Target, an MpsC domain-containing protein of a Na+-translocating membrane potential-generating system from Bacillota: MKHVKKRIAKIVDELTTYFFSMGATDININLKDEKEFYKISLKCNYKYKGKEKIDKLIKSLKCEKQEGMEEYFWELAGDSDVDTELTLVGMMTDEAEIDYNGNEIEVTLIKYKD

Starting binder, a 119-residue nanobody: QVQLVESGGGLVQAGGTLKLSCAASGSTSKLIILAWYRQAPGKQRELVASINRKGSTNYADSVKGRFTISKDNAENTLYLRMNSLKPEDTAVYYCKATELGPGSTLDYWGQGTQVTVSS

In silico complex, binder last:
Amino acid sequence: MKHVKKRIAKIVDELTTYFFSMGATDININLKDEKEFYKISLKCNYKYKGKEKIDKLIKSLKCEKQEGMEEYFWELAGDSDVDTELTLVGMMTDEAEIDYNGNEIEVTLIKYKD
Amino acid sequence: QVQLVESGGGLVQAGGTLKLSCAASGSTSKLIILAWYRQAPGKQRELVASINRKGSTNYADSVKGRFTISKDNAENTLYLRMNSLKPEDTAVYYCKATELGPGSTLDYWGQGTQVTVSS
Repeated sequence: MKHVKKRIAKIVDELTTYFFSMGATDININLKDEKEFYKISLKCNYKYKGKEKIDKLIKSLKCEKQEGMEEYFWELAGDSDVDTELTLVGMMTDEAEIDYNGNEIEVTLIKYKD
Repeated sequence: QVQLVESGGGLVQAGGTLKLSCAASGSTSKLIILAWYRQAPGKQRELVASINRKGSTNYADSVKGRFTISKDNAENTLYLRMNSLKPEDTAVYYCKATELGPGSTLDYWGQGTQVTVSS
């Protein structure tokens, strides 16, 4: 996959921006280049207590992918529409796990190596 | 917790065929990768084949064209069909499952099944 590391960097950019919109003041980022996949993990505190932003995050990151749509949505990256940018993150990754408890949220994304 | 039990190993003549099975039980919904590894005496454990949740497969060069990995999601069972077996395929074969959890992945291993290929 050409440009996969640039895509990982863009994913971190978009998720960090989203977490700041939730009032994050402490964001931890872990990127791992494993044998069979890339792992992208972000953990942060958040001050937004409603479920709307969390529900949007889950929906966007777990959206179903169609072959070929990743390139189309990648060209849309950089639009300031937050929902569109999270959908692009979901389209660029293969698995997502989201865990939250009202004070902290942790997002773990997997991109398989082919 | 995930538990893995391999079966189907044994003694076979060179050129023969075996089919290994790995039954997964427990909380299997977060398993993202299933794999077969093998370890010959005095050697490091090596990847033989893997299949991810999307169905994409990878094979070690030494087994391409001879081995086929597959899974049955309804039965939570991983398979390895081994054709054209060679003495150098002799090893303990291990099933591995990778679980996606919060912030990390966790690997589960079976106890292994012996495959011995005689000349």

The site lay across the target's strands and neighbouring loops. It combined the nonpolar side chains of Phe37, Ile110 and Tyr112 with many acidic ones, including Glu36, Asp94, Glu95, Glu97, Asp99 and Glu106. All structures and binding outcomes here were computed, not measured.

Numbering is sequential along each chain rather than by an antibody scheme. Mutated residues belong to the nanobody, and their contact partners to the target. Each variant was compared with the reference, the best design up to that point.

## Positions 32 and 54

The first variant changed isoleucine 32 to valine and lysine 54 to arginine. Ile32, in CDR1, lay against Glu95, Ile110 and Tyr112, while Lys54, in CDR2, formed a salt bridge with Asp94. In summary, the prediction was a neutral change, and the reference stayed. Val32 lost Ile110 but retained a backbone hydrogen bond to Tyr112, and Arg54 kept the bridge. Both substitutions apparently conserved the essential chemistry.

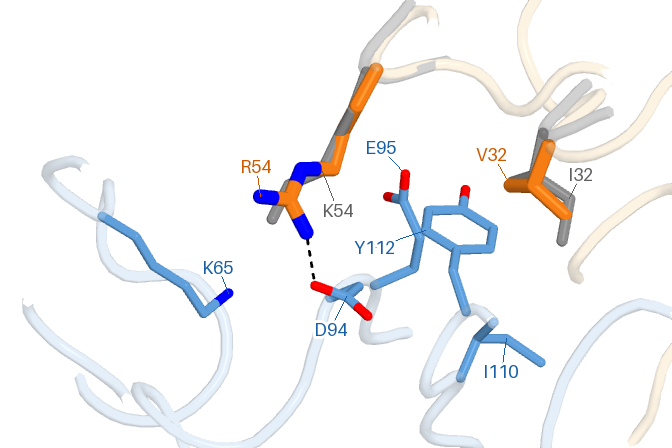
Lysine 54 to arginine and isoleucine 32 to valine near target Asp94, Glu95, Ile110 and Tyr112, with old side chains gray, new ones orange and target residues blue. The close-ups each come from a single predicted structure, whose polar contacts are dashed; the discussion ignores those that don't recur across predictions.

## Positions 52 and 100

Asparagine 52 to tyrosine was paired with leucine 100 to asparagine. Asn52, in CDR2, touched Tyr112, and Leu100, in CDR3, spanned Glu95, Glu97, Thr108 and Ile110. Predicted affinity was severely compromised, and the variant was discarded. The complex could not be modelled reliably. Crowding at 52 or lost hydrophobic contact at 100 could have been responsible.

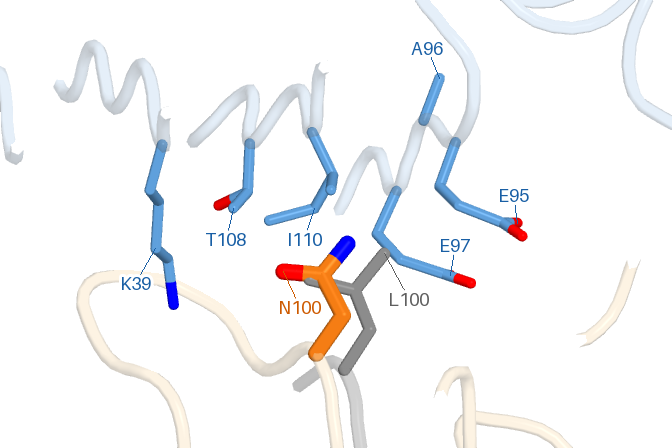
Leucine 100 to asparagine near target Glu95, Glu97, Thr108 and Ile110.

## Positions 102 and 103

CDR3 received proline 102 to serine and glycine 103 to serine. Pro102 rested on Asp99, and the Gly103 backbone hydrogen-bonded to Lys39 and Thr108. Engineered into the reference, the pair loosened predicted binding and was dropped. Ser102 still met Asp99, but Ser103 exchanged the backbone bonds for a bond to Glu106, perhaps reflecting a less favourable loop shape.

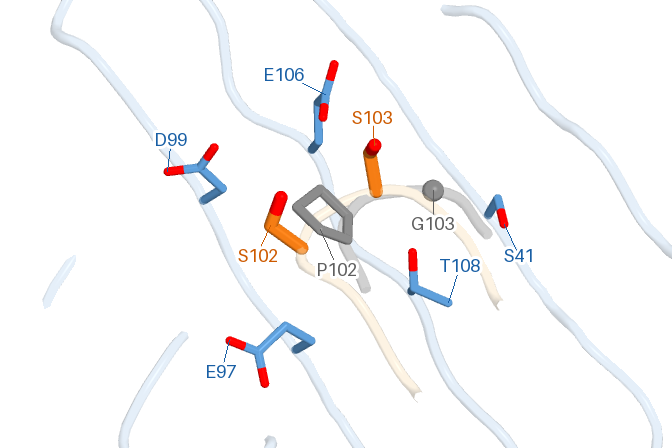
Proline 102 to serine and glycine 103 to serine near target Asp99, Glu106 and Thr108.

## Positions 101 and 105

The next mutations were glycine 101 to asparagine and threonine 105 to lysine. Gly101 grazed Glu97 and Thr108, and Thr105 contacted Phe37. The computed result was a large setback, so neither was kept. No dependable binding geometry emerged. The loop may have needed glycine's flexibility, or the lysine may have been repelled by the target's Lys39.

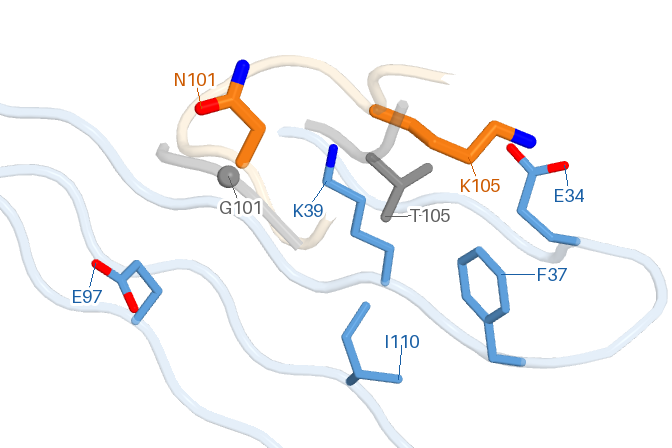
Threonine 105 to lysine and glycine 101 to asparagine near target Phe37, Lys39 and Glu97.

## Positions 32 and 58

Isoleucine 32 to tryptophan accompanied asparagine 58 to tryptophan. Ile32 sat against Glu95, Ile110 and Tyr112, whereas Asn58 hardly reached Lys113. Expected affinity fell sharply, and the reference stood. The nanobody could not be placed with confidence. An indole ring was plausibly too large for position 32, although either tryptophan could have interfered.

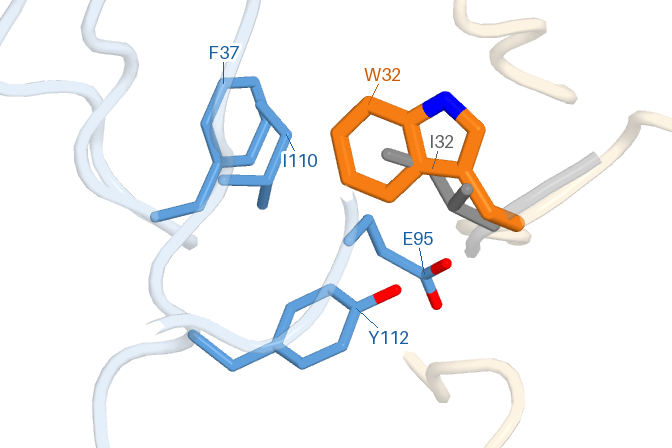
Isoleucine 32 to tryptophan near target Phe37, Glu95, Ile110 and Tyr112.

## Positions 101 and 102

Glycine 101 to arginine and proline 102 to glycine altered the residues lying over Glu97, Thr108 and Asp99. Together they weakened modelled binding and were set aside. Arg101 found no lasting partner despite the nearby acids, and Gly102 only brushed the surface. The added charge apparently did not repay the lost proline packing.

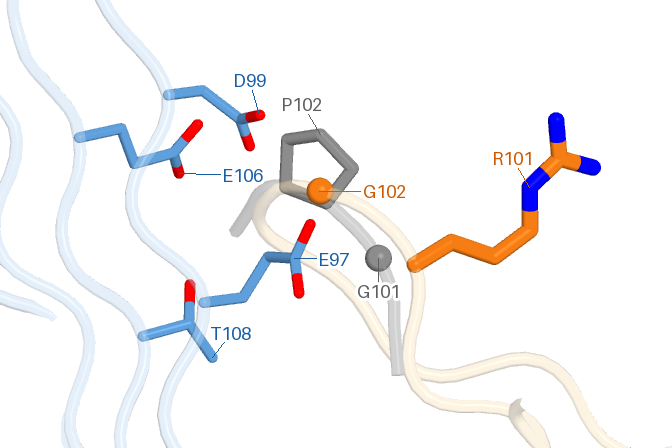
Proline 102 to glycine and glycine 101 to arginine near target Glu97, Asp99 and Thr108.

## Positions 30, 102 and 103

This variant combined lysine 30 to asparagine, proline 102 to glutamine and glycine 103 to asparagine. Lys30 paired with Glu97, Pro102 touched Asp99, and Gly103 bonded to Lys39 and Thr108. The predicted effect was neutral, leaving the reference in place. Asn30 lost the salt bridge, Gln102 retained Asp99, and Asn103 lay against Glu106. The bridge seemed dispensable, though new contacts, including a bond from binder Thr105 to Lys39, may have compensated.

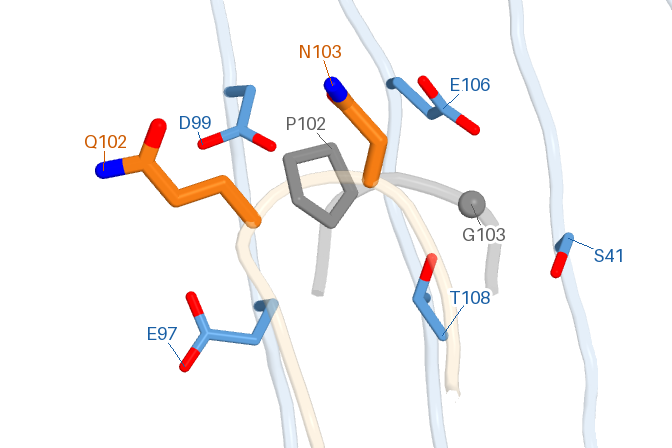
Glycine 103 to asparagine and proline 102 to glutamine near target Asp99, Glu106 and Thr108.

## Positions 33 and 58

Isoleucine 33 to valine was combined with asparagine 58 to glutamine. Ile33 contacted Glu36, Phe37 and Tyr112, and Asn58 skimmed Lys113. Predicted affinity improved, and this variant became the reference. Val33 kept the same partners, the longer Gln58 settled against Lys113, and the nanobody's framework Tyr37 hydrogen-bonded to Glu36. A closer fit was plausible, but neither mutation could be credited alone.

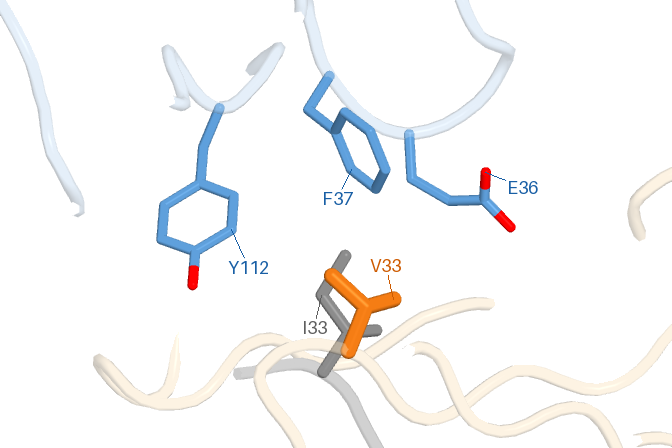
Isoleucine 33 to valine near target Glu36, Phe37 and Tyr112.

## Positions 56 and 103

Serine 56 to glycine came with glycine 103 to arginine. Ser56 had no consistent partner, and the Gly103 backbone now bonded to Ser41 and Thr108. Introduced into the reference, these mutations tightened predicted binding, and both were carried forward. Arg103 kept the Thr108 bond, lay along Glu106 and formed a salt bridge with Asp99, so charge complementarity probably contributed. Gly56 merely grazed Asp114, but binder Asn52 gained a hydrogen bond to that residue.

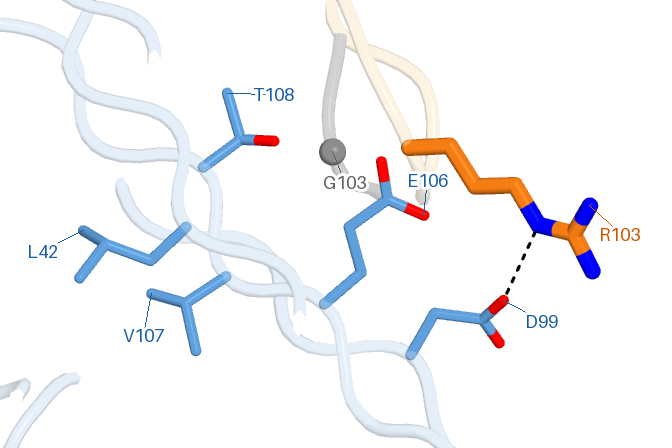
Glycine 103 to arginine near target Asp99, Glu106 and Thr108.

## Positions 30, 35 and 56

The mutations were lysine 30 to arginine, alanine 35 to proline and glycine 56 to serine. Lys30 no longer had a stable partner, while Ala35 and Gly56 lightly touched Glu36 and Asp114, respectively. The prediction amounted to a major setback, and the variant was rejected. Its placement on the target was uncertain. Proline, which lacks a backbone amide hydrogen, may have disrupted the nanobody strand at 35.

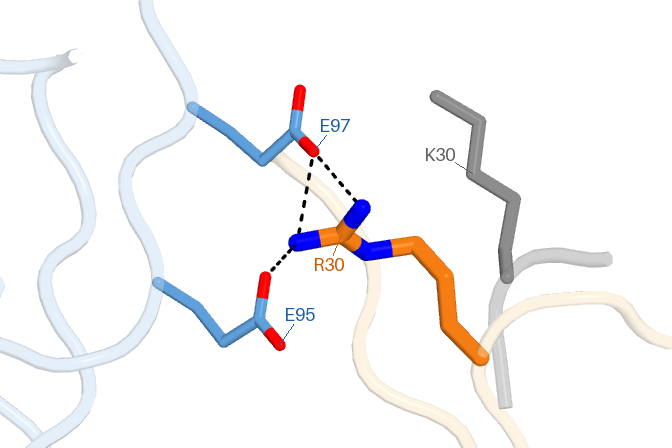
Lysine 30 to arginine near target Glu95 and Glu97.

## Positions 54 and 100

Lysine 54 to methionine was tested with leucine 100 to aspartate. Lys54 bridged to Asp94 and touched Tyr112, and Leu100 covered Glu95, Glu97 and Ile110. Computed affinity was badly compromised, and the reference was retained. No credible complex was obtained. Methionine could not form the salt bridge, and aspartate would have brought negative charge between the target's glutamates, so both were plausible causes.

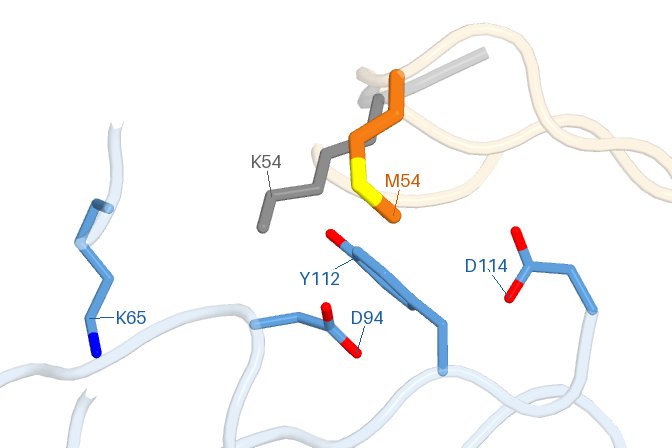
Lysine 54 to methionine, with the variant superimposed on the earlier design's pose, near target Lys65, Asp94 and Tyr112.

## Positions 32, 50 and 102

Isoleucine 32 to leucine joined serine 50 to threonine and proline 102 to serine. Ile32 met Glu95, Ile110 and Tyr112, Ser50 brushed Glu36, and Pro102 rested on Asp99. The combination greatly loosened predicted binding and was not adopted. Leu32 retained its partners and Thr50 packed against Glu36, but Ser102 largely left Asp99, and binder Gln58 lost a bond to the Lys35 backbone. These modest shifts did not explain so large a decline.

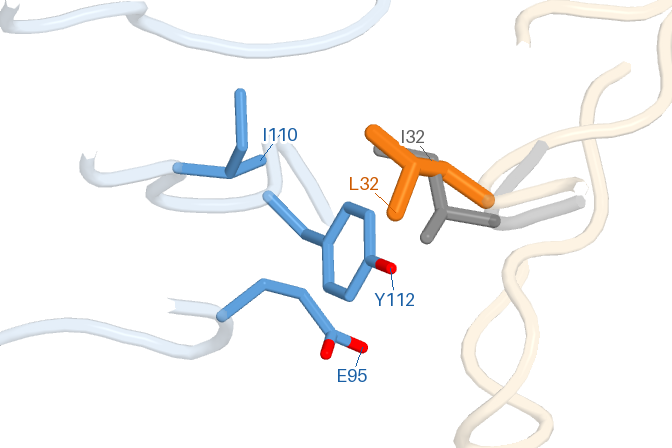
Isoleucine 32 to leucine near target Glu95, Ile110 and Tyr112.

## Positions 33 and 57

Valine 33 to tyrosine was paired with threonine 57 to proline. Val33 lay against Glu36, Phe37 and Tyr112, and Thr57 just reached Asp114. The modelled outcome was a large setback, so the reference remained. Tyr33 kept only Glu36, Pro57 had no persistent contact, and binder Asn52 lost its bond to Asp114. The ring probably did not fit beside the target's aromatics, though proline may also have distorted CDR2.

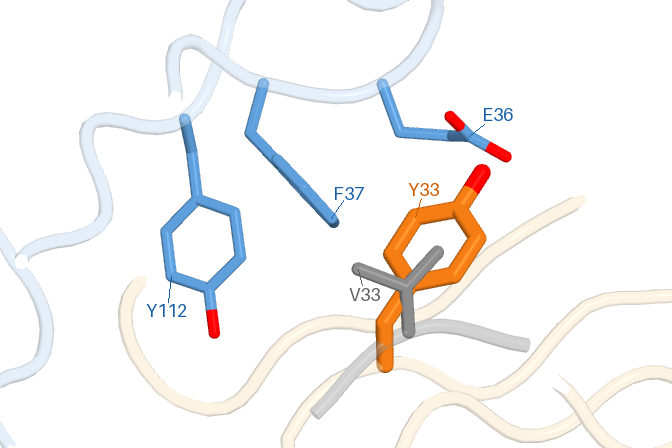
Valine 33 to tyrosine near target Glu36, Phe37 and Tyr112.

## Positions 98, 102 and 104

CDR3 was altered by threonine 98 to valine, proline 102 to leucine and serine 104 to glycine. The original residues touched Phe37, touched Asp99 and hydrogen-bonded to Lys39, respectively. Expected affinity improved, making this the new reference. Val98 and Leu102 kept their predecessors' partners, while Gly104 only skimmed Thr108. Replacing a hydroxyl with a methyl beside Phe37 may have helped, as may a freer loop backbone.

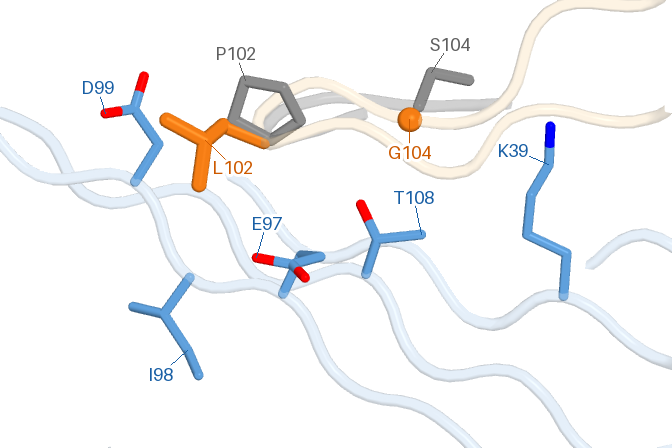
Proline 102 to leucine and serine 104 to glycine near target Lys39, Asp99 and Thr108.

## Positions 98, 103 and 104

Valine 98 to threonine, arginine 103 to asparagine and glycine 104 to serine were introduced together. Val98 contacted Phe37, Arg103 formed salt bridges with Asp99 and Glu106, and Gly104 grazed Thr108. The mutations weakened predicted binding and were discarded. Thr98 and Ser104 kept those contacts, but Asn103 offered Glu106 a neutral hydrogen bond in place of the bridges. Lost charge pairing was a likely contributor.

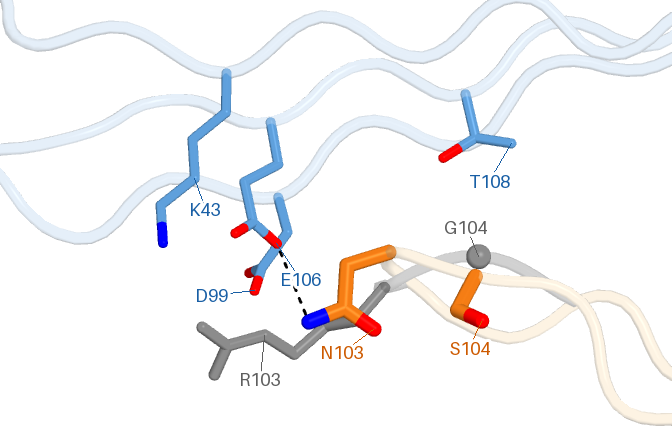
Arginine 103 to asparagine and glycine 104 to serine near target Asp99, Glu106 and Thr108.

## Positions 32, 57 and 100

This variant carried isoleucine 32 to methionine, threonine 57 to serine and leucine 100 to serine. Ile32 and Leu100 shared Glu95 and Ile110, while Thr57 brushed Asp114. The prediction was a severe setback, and the reference held. Met32 traded Glu95 for Phe37, Ser57 changed little, and Ser100 barely reached Glu97. Binder Lys54 and Arg103 lost their bridges to Asp94 and Asp99, suggesting that poorer central packing unsettled the periphery.

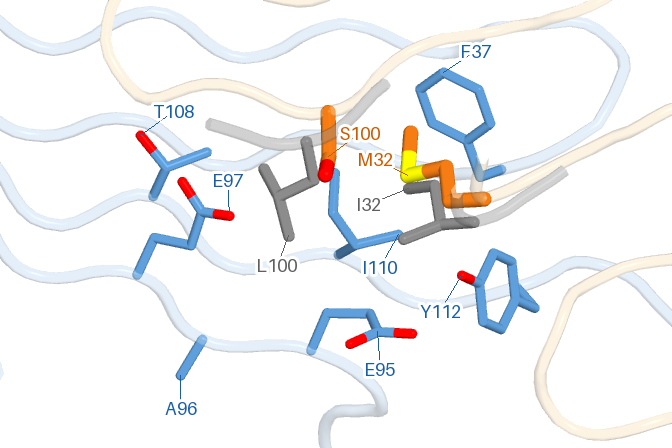
Isoleucine 32 to methionine and leucine 100 to serine near target Phe37, Glu95, Glu97 and Ile110.

## Positions 98, 100 and 105

Valine 98 to aspartate was combined with leucine 100 to valine and threonine 105 to alanine. Val98 touched Phe37, Leu100 stretched from Glu95 to Thr108 and Ile110, and Thr105 hydrogen-bonded to Lys39. Predicted affinity was strongly compromised, and the variant was dropped. Asp98 approached the like-charged Glu36, Val100 lost Glu95 and Ile110, and Ala105 disengaged. Binder Arg103 also lost its salt bridges. Repulsion and reduced packing probably acted together.

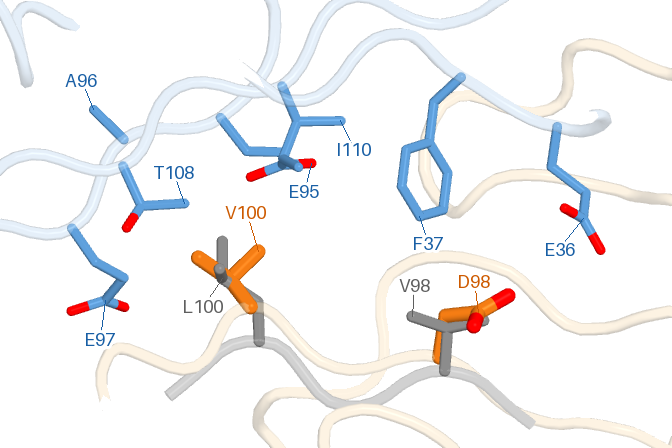
Leucine 100 to valine and valine 98 to aspartate near target Glu36, Phe37, Glu95 and Ile110.

## The resulting design

The best design overall had this sequence: QVQLVESGGGLVQAGGTLKLSCAASGSTSKLIVLAWYRQAPGKQRELVASINRKGGTQYADSVKGRFTISKDNAENTLYLRMNSLKPEDTAVYYCKAVELGLRGTLDYWGQGTQVTVSS

It differed from the start by Val33, Gly56, Gln58, Val98, Leu102, Arg103 and Gly104. It was predicted to bind far better, with a confidently modelled interface.

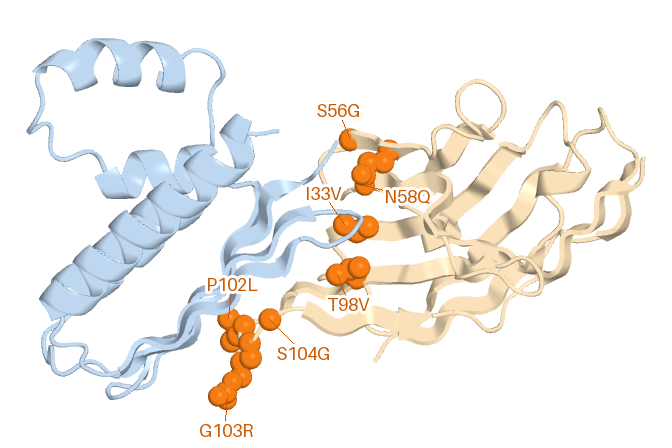
The whole final complex, with the target pale blue, the binder pale orange and side chains that differ from the start as orange spheres.

Because mutations were always combined, individual preferences remained inferences. The predictions favoured compact aliphatic side chains over the target's Phe37, Ile110 and Tyr112: isoleucine or valine at binder position 32, valine at 33 and 98, and leucine at 100. Every variant replacing Leu100 fared far worse.

Around this centre, they favoured positive charges that reached the target's acids, with binder Arg53 at Glu95, lysine or arginine 54 at Asp94, Lys96 at Glu36 and Arg103 at Asp99 and Glu106. The nanobody's Tyr37, Asn52, Gln58 and Thr105 supplied hydrogen bonds. Proline, glutamine or leucine suited position 102 better than serine or glycine. The predictions argued against bulky aromatics at 32, 33 and 52, aspartate at 98 or 100, new prolines at 35 or 57, and replacing Gly101.